# Reshaping a Minibinder Against a Probable Molybdenum Cofactor Guanylyltransferase

The target was a probable molybdenum cofactor guanylyltransferase from an unclassified member of the Acidobacteriota. Its site comprised a helix, the strand that follows and nearby loops.

Target sequence: MADSCSAAILAGGAATRFGGRDKSALTIGGRTILERQIEVLSLVADEVLVVREDLVPGCGPLGGLHTALTRARGRAVFVVACDMPYVEAPLVRHLVDLSRDADIVVPCTEDGYHPLCAVYSRACLDAVSRRLAERRLKMTDLFSDVRVRVVRAREIDAFGDRHRLLANVNTPADYAGLEALQGHKL

Starting binder, 70 residues: DEREELKRLIRAIFSFLRTRRRGGRRARRARRAMRSIRRYTIDDDDVDEETLRAILRVALRLYRKFLRRQ

The two are predicted to dock like this:
Amino acid sequence: MADSCSAAILAGGAATRFGGRDKSALTIGGRTILERQIEVLSLVADEVLVVREDLVPGCGPLGGLHTALTRARGRAVFVVACDMPYVEAPLVRHLVDLSRDADIVVPCTEDGYHPLCAVYSRACLDAVSRRLAERRLKMTDLFSDVRVRVVRAREIDAFGDRHRLLANVNTPADYAGLEALQGHKL
Amino acid sequence: DEREELKRLIRAIFSFLRTRRRGGRRARRARRAMRSIRRYTIDDDDVDEETLRAILRVALRLYRKFLRRQ
């Protein structure tokens, strides 16, 4: 099994809705978040998945991760939340490269860990499945089960502004704020 | 069915890009990118309309950005 990589966008559950609409359908610069993410991931992964419904429902982000790991064909799976419109291909490529030497590659900044912008090996599937069965659903608890490579803010800064790269956009106000900062720099 | 129309359009773009074998690095990147999203164009009955619209828009952008300029 070569160095194949899948990417999965977690786009399911009630938390992905915005006023009754899919958050990934929110537009930024004439493109939906989903469009932006699919395009970026298509440049770095051998396979792109959009996960709408979890195989084991009602288990939060861990359920989405389980579904992604179950359905993906790659040895490593980059997993991203559907509300992160500014993730860029060079950053993803870096995380995937590091996954050759770790079971999880996860950013950790002043905001904490970003487990839904991270690479998971398929070797994590057993640990994830066990935690789902035991209803121990906290994502970061998985880190004690496997080898974890933590990617610090300084590493992320090599790829751009980390606050933008790792931003979650949940409201039109979030989007407007991020676009105003970008426009000021131009 | 709007989903079936979207799938047909996406398949047409893929077919068109496959017949254009010219182009160096940009063409190879575009074809690789198209393969990564190919899963949704053939037989995935579970794909929702919003995802298909996103895939169609990405396919069109890849075509324009990487192949037409060269």

All structures and binding effects here were a model's plausible estimates, and none was measured.

At the outset, binder helix 2 lay along the target's strand at Glu47 to Val50, while binder helix 3 covered the target's helix from Leu34 to Leu43. Each mutant was made from the current lead, the best design up to that point, and compared with it.

## Along the target's strand

The predicted affinity of Glu50Asp/Thr51Tyr/Arg61His trailed that of the starting design by a wide margin. Binder Glu50 and Thr51 had both engaged target Arg52, and binder Arg61 had formed a salt bridge with target Glu39. A shorter acid, a bulky ring and a mostly neutral histidine could each have disturbed these pairings, but the mutant had no reliable pose to inspect.

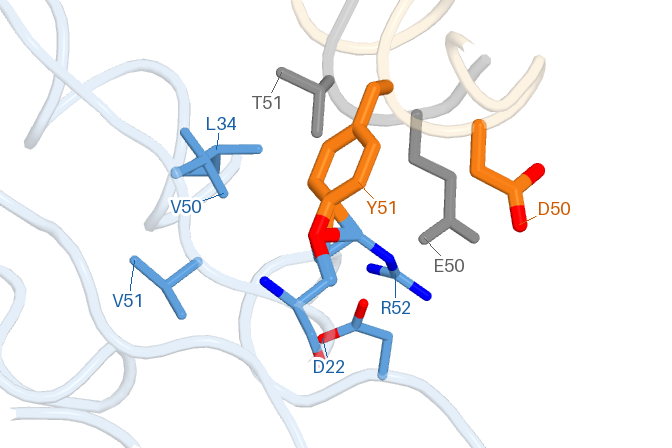
Thr51Tyr and Glu50Asp near target Val50 and Arg52, with old side chains gray, new ones orange and target residues blue. These views use one predicted model apiece and draw its polar contacts as dashes; the discussion ignores those that don't recur across predictions.

In a word, the prediction for Phe16Glu/Ser36Val/Tyr40Leu was better, and it became the current lead. Binder Ser36 and Tyr40 had made hydrogen bonds to the target's backbone. In their place, Val36 nestled against target Ser42, Asp46, Glu47 and Val48, and Leu40 met target Val48. Position 16 stayed off the interface. Nonpolar packing may have suited this patch, though no mutation was isolated.

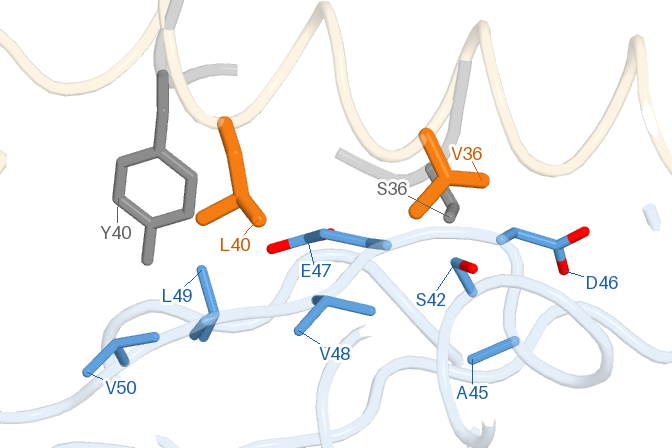
Ser36Val and Tyr40Leu beside target Ser42 and Asp46 to Val50.

Thr41Arg was predicted to be affinity-reducing. Where threonine had made no lasting contact, arginine gained a salt bridge to target Glu47 and a hydrogen bond to the backbone of target Arg71, but approached the positive charges of Arg71 and Arg73. The binder shifted, pulling its Ala33 off target Ser42 and its Val36 off target Asp46 and Glu47. Repulsion and lost packing apparently outweighed the new bonds.

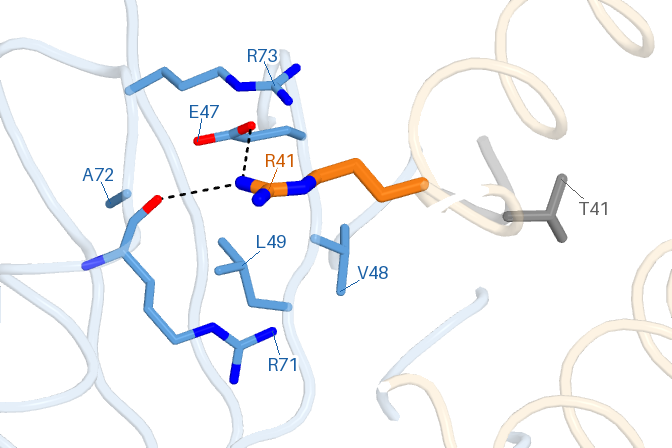
Thr41Arg near target Glu47, Arg71 and Arg73, with the earlier binder overlaid on the mutant's pose.

The Phe14Tyr/Gly24Thr/Val47Asp mutant was expected to bind the target less well. None of these positions held a steady contact before or after, so the contacts offered no explanation.

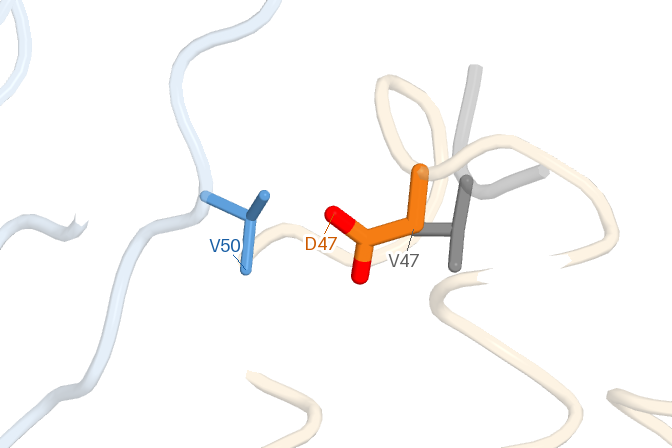
Val47Asp near target Val50.

## The contact faces of helices 2 and 3

For Ile37Arg/Arg61Gln, computed affinity was far lower than the current lead's, and no dependable pose emerged. Binder Ile37 had only grazed target Ile38 and Ser42, where a long, charged side chain might fit poorly. Glutamine at 61 also lacked the charge for the salt bridge to target Glu39. Either could have been responsible.

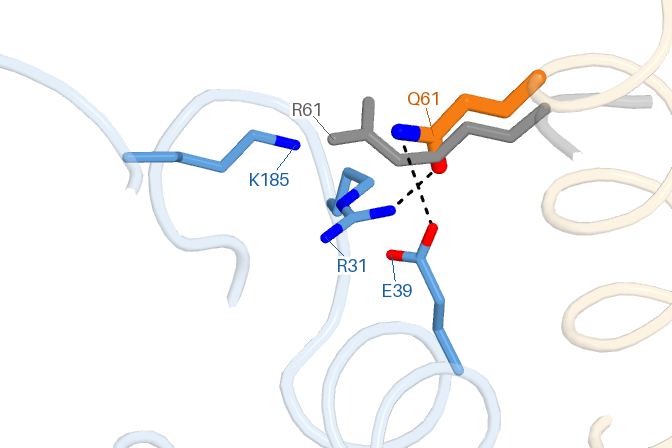
Arg61Gln near target Arg31 and Glu39.

Val36Leu/Glu50Thr was modelled as a much weaker binder. Leu36 touched target Ser42 and Leu43 but gave up valine's contacts with target Asp46, Glu47 and Val48, suggesting that it was too long for that niche. Thr50 lost glutamate's hydrogen bond to target Ser24 and merely brushed target Leu34 and Arg52.

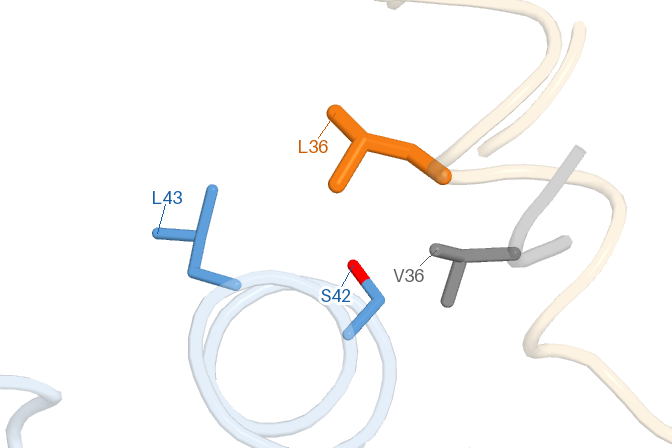
Val36Leu beside target Ser42 and Leu43, with the earlier binder overlaid on the mutant's pose.

Arg29Gly/Leu40Ser/Asp48Ser fell far below the current lead in predicted affinity. Glycine abandoned arginine's contact with target Leu43, and Ser48 reduced a salt bridge with target Arg52 to a hydrogen bond. Ser40 gained a hydrogen bond to the backbone of target Val48 but offered less nonpolar surface than leucine, and binder Val36 lost touch with that same valine. Several small losses may have added up.

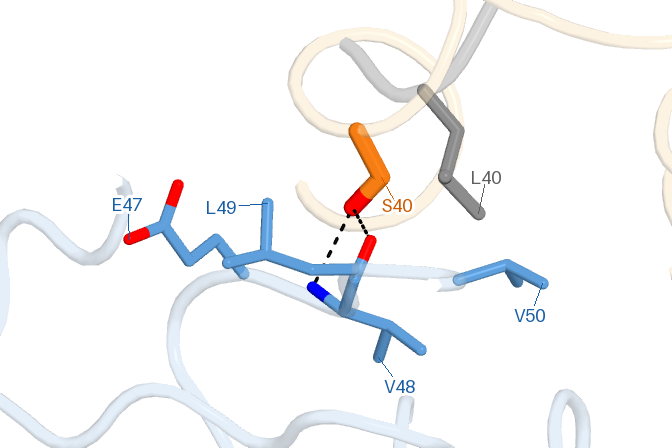
Leu40Ser beside target Glu47 to Val50.

The computed verdict on Arg29Met/Ala33Lys/Arg57Gln was worse. Met29 and Gln57 kept their predecessors' contacts with target Leu43 and Glu35, respectively, and Lys33 added a salt bridge to target Glu39. However, binder Val58 came away from target Ile38. Perhaps lysine, much larger than alanine, wedged the surfaces apart.

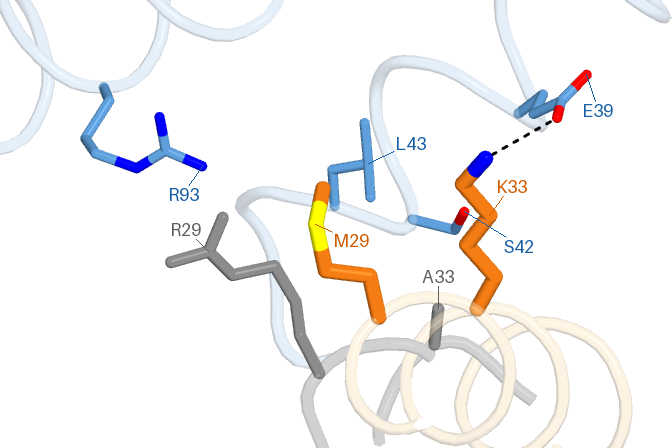
Ala33Lys and Arg29Met near target Glu39, Ser42, Leu43 and Arg93.

## Helix 2 and its neighbors

Lys7Arg/Arg29Glu was scored as affinity-enhancing in the prediction and became the current lead. Position 7 remained away from the target. Binder Arg29 had rested on target Leu43, close to the like charge of target Arg93, whereas Glu29 only skimmed Leu43. Relief of repulsion may have helped, although glycine and methionine had also removed that charge in mutants that fared worse, each alongside other mutations.

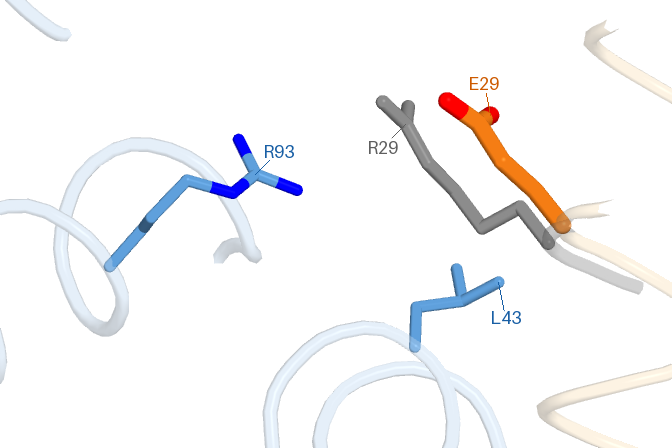
Arg29Glu near target Leu43 and Arg93.

Ile37Gln/Arg39Ile was expected to bind far less well. Gln37 lost isoleucine's light contact with target Ile38 and Ser42. Binder Arg39 had sat near target Arg73, but Ile39 settled on target Ser42, Asp46, Glu47 and Val48, the patch used by binder Val36. Val36 lost two of those partners, and binder Ala33 left target Ser42. Despite new salt bridges elsewhere, helix 2 seemed to have slipped into a poorer position.

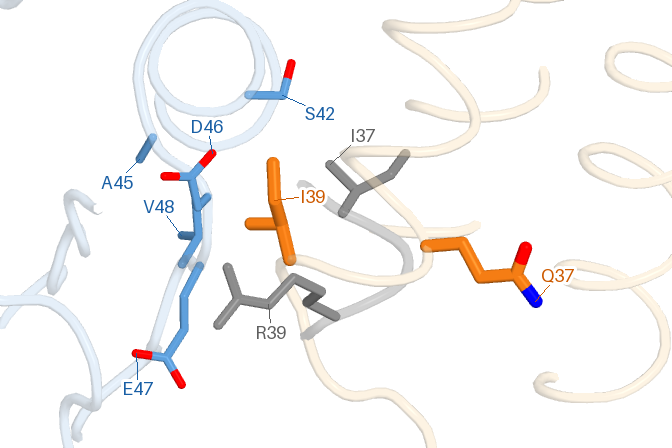
Arg39Ile and Ile37Gln near target Ser42 and Asp46 to Val48, with the earlier binder overlaid on the mutant's pose.

For Ile37Val, modelled affinity was higher, making it the current lead. Like isoleucine, valine only grazed target Ile38 and Ser42, but binder Lys65 now formed a salt bridge with target Glu39. Trimming one carbon while staying nonpolar may have let the helices settle more comfortably.

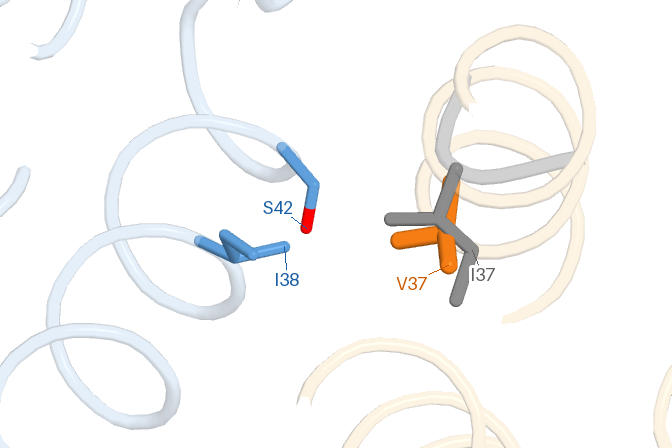
Ile37Val beside target Ile38 and Ser42.

Ile55Leu/Arg57Ala was predicted to be a weaker binder than the current lead. Leu55 pressed on target Ile38, which isoleucine had scarcely reached, while binder Leu40 lost target Val48. Ala57 still touched target Glu35 but could not reproduce arginine's salt bridge to it. Both losses were plausible causes.

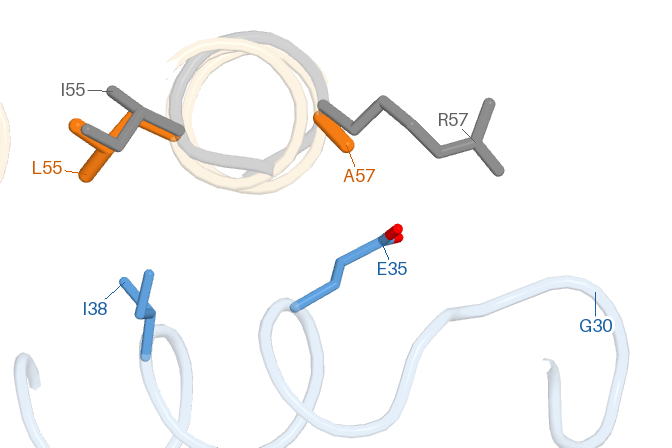
Arg57Ala and Ile55Leu near target Glu35 and Ile38.

The predicted affinity of Ala30Leu/Asp43Ser/Glu50Asn exceeded that of the current lead, which it replaced. Position 30 made no steady contact. Ser43 gave up aspartate's salt bridge to target Arg73 but escaped repulsion from target Glu47. Asn50 exchanged glutamate's packing on target Ala25 for light contacts around target Asp22, Ala25, Leu34 and Arg52. Meanwhile, binder Leu40 reached target Leu49, and binder Asp45 paired with target Arg71. Those indirect gains may have mattered, but no single mutation could be credited.

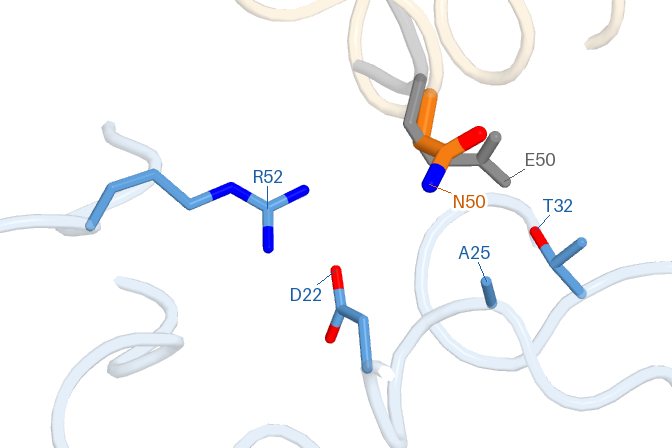
Glu50Asn among target Asp22, Ala25 and Arg52.

## Around target Ile38 and Glu39

The prediction for Ile42Glu/Ile55Leu came out worse. Position 42 had no steady partner in either form. Leu55 again leaned on target Ile38, while binder Leu40 lost target Ile38 and Leu49, and binder Leu62 lost target Glu39. One closer contact seemed to have come at its neighbors' expense.

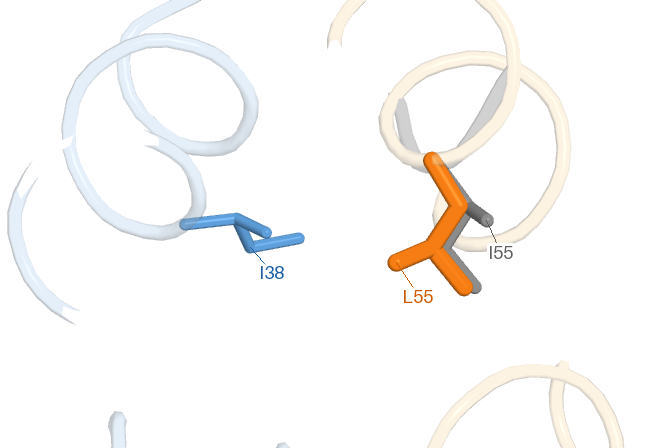
Ile55Leu beside target Ile38.

Leu40Ile/Ser43Asp was computed to be affinity-neutral, and the current lead stayed. Ile40 retained target Ile38 and Val48 but not Leu49. Asp43 brought negative charge back near target Glu47, and the salt bridge from binder Asp45 to target Arg71 disappeared. These contacts evidently were not essential, which cautioned against using them to explain the earlier gain.

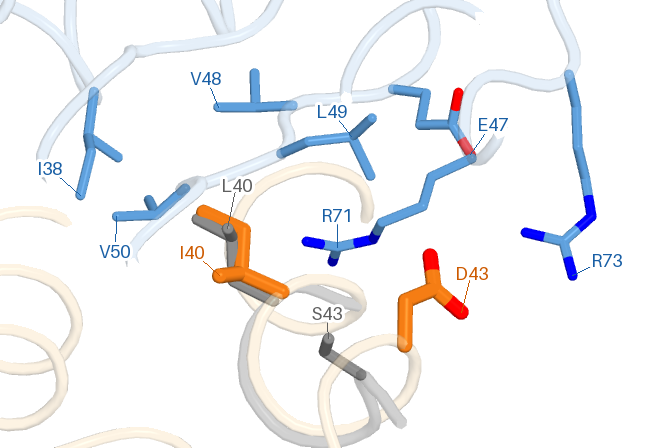
Leu40Ile and Ser43Asp near target Ile38, Glu47 to Val50, Arg71 and Arg73.

Ala33Tyr/Asp48Gly/Val58Tyr was expected to bind much more poorly and yielded no trustworthy pose. Binder Ala33 had fitted against target Ser42 and Leu43, and binder Val58 against target Glu35, Ile38 and Glu39. Tyrosines probably crowded these close contacts, while glycine removed the acid that paired with target Arg52.

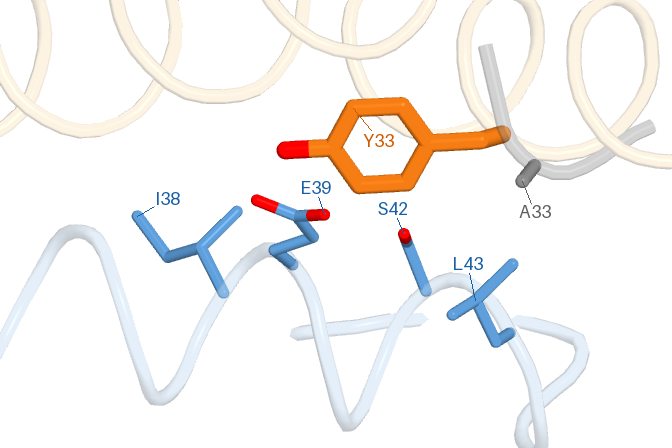
Ala33Tyr near target Glu39, Ser42 and Leu43, with the mutant overlaid on the earlier design's pose.

For Ala33Val/Ala54Phe/Arg61Phe, predicted affinity was far lower, again without a settled pose. The two binder alanines had lain against the target's helix, Ala33 at Ser42 and Leu43, and Ala54 at Leu34 and Glu35, likely leaving little room for growth. Phenylalanine at 61 could not keep the salt bridge to target Glu39.

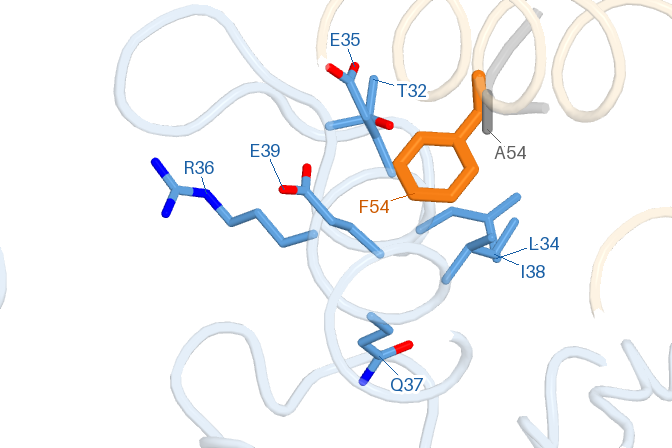
Ala54Phe near target Leu34, Glu35 and Ile38, with the mutant overlaid on the earlier design's pose.

Ile55Leu alone was modelled as a weaker binder than the current lead. Its firmer contact with target Ile38 again came with binder Leu40 losing target Ile38 and Leu49, and binder Leu62 losing target Glu39. This mutation was thus enough to lower predicted affinity, probably because leucine's differently placed branch pushed neighboring side chains off the target.

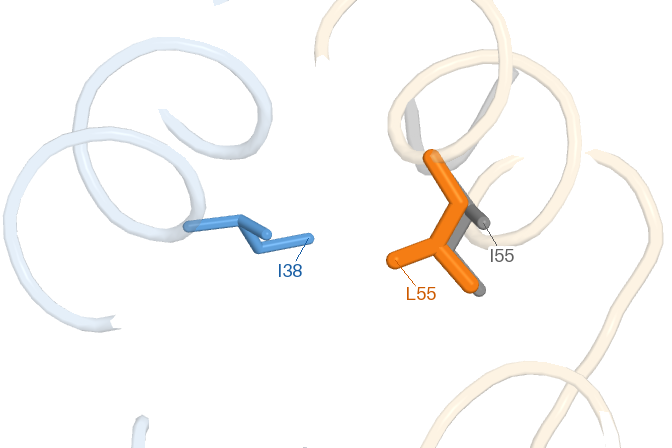
Ile55Leu, as a single mutation, beside target Ile38.

## The whole interface

The best design carried Lys7Arg/Phe16Glu/Arg29Glu/Ala30Leu/Ser36Val/Ile37Val/Tyr40Leu/Asp43Ser/Glu50Asn. It was predicted to bind far better than the starting design, with a confidently modelled interface.

Final sequence: DEREELRRLIRAIFSELRTRRRGGRRARELRRAMRVVRRLTISDDDVDENTLRAILRVALRLYRKFLRRQ

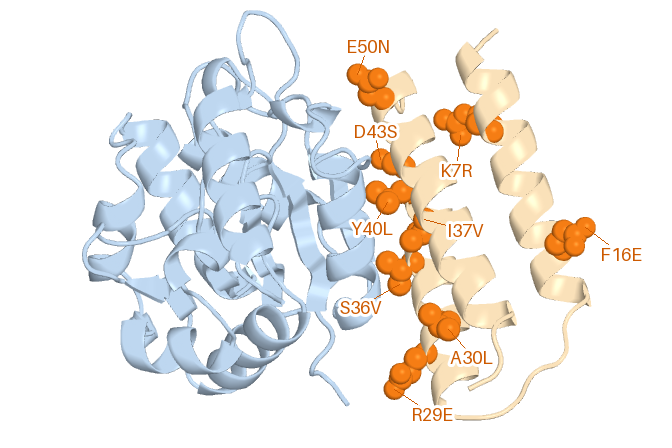
The final complex, with the target pale blue, the binder pale orange and side chains that differ from the start as orange spheres.

The predictions favored compact, nonpolar side chains at the center of the interface. On binder helix 2, that meant alanine at 33 against target Ser42 and Leu43, valine at 36 and 37, and leucine or isoleucine at 40 over target Ile38 and Val48. On binder helix 3, they favored retaining Ala54, Ile55 and Val58 along the target's helix.

Around this core, the preferred design matched charges: binder Arg32 with target Asp46, binder Asp48 with target Arg52, and binder Arg61 and Lys65 with target Glu39. Binder Thr51 added a hydrogen bond to target Arg52.

The clearest things to avoid were arginine at binder position 41 and leucine at 55, each tested alone. With less certainty, since those mutations came in groups, the predictions also disfavored extra bulk at binder positions 33, 36, 54 and 58, polar residues at 37, and loss of the charges at 48 and 61. New contacts tended not to pay when they displaced the packing of binder Val36 or Leu40.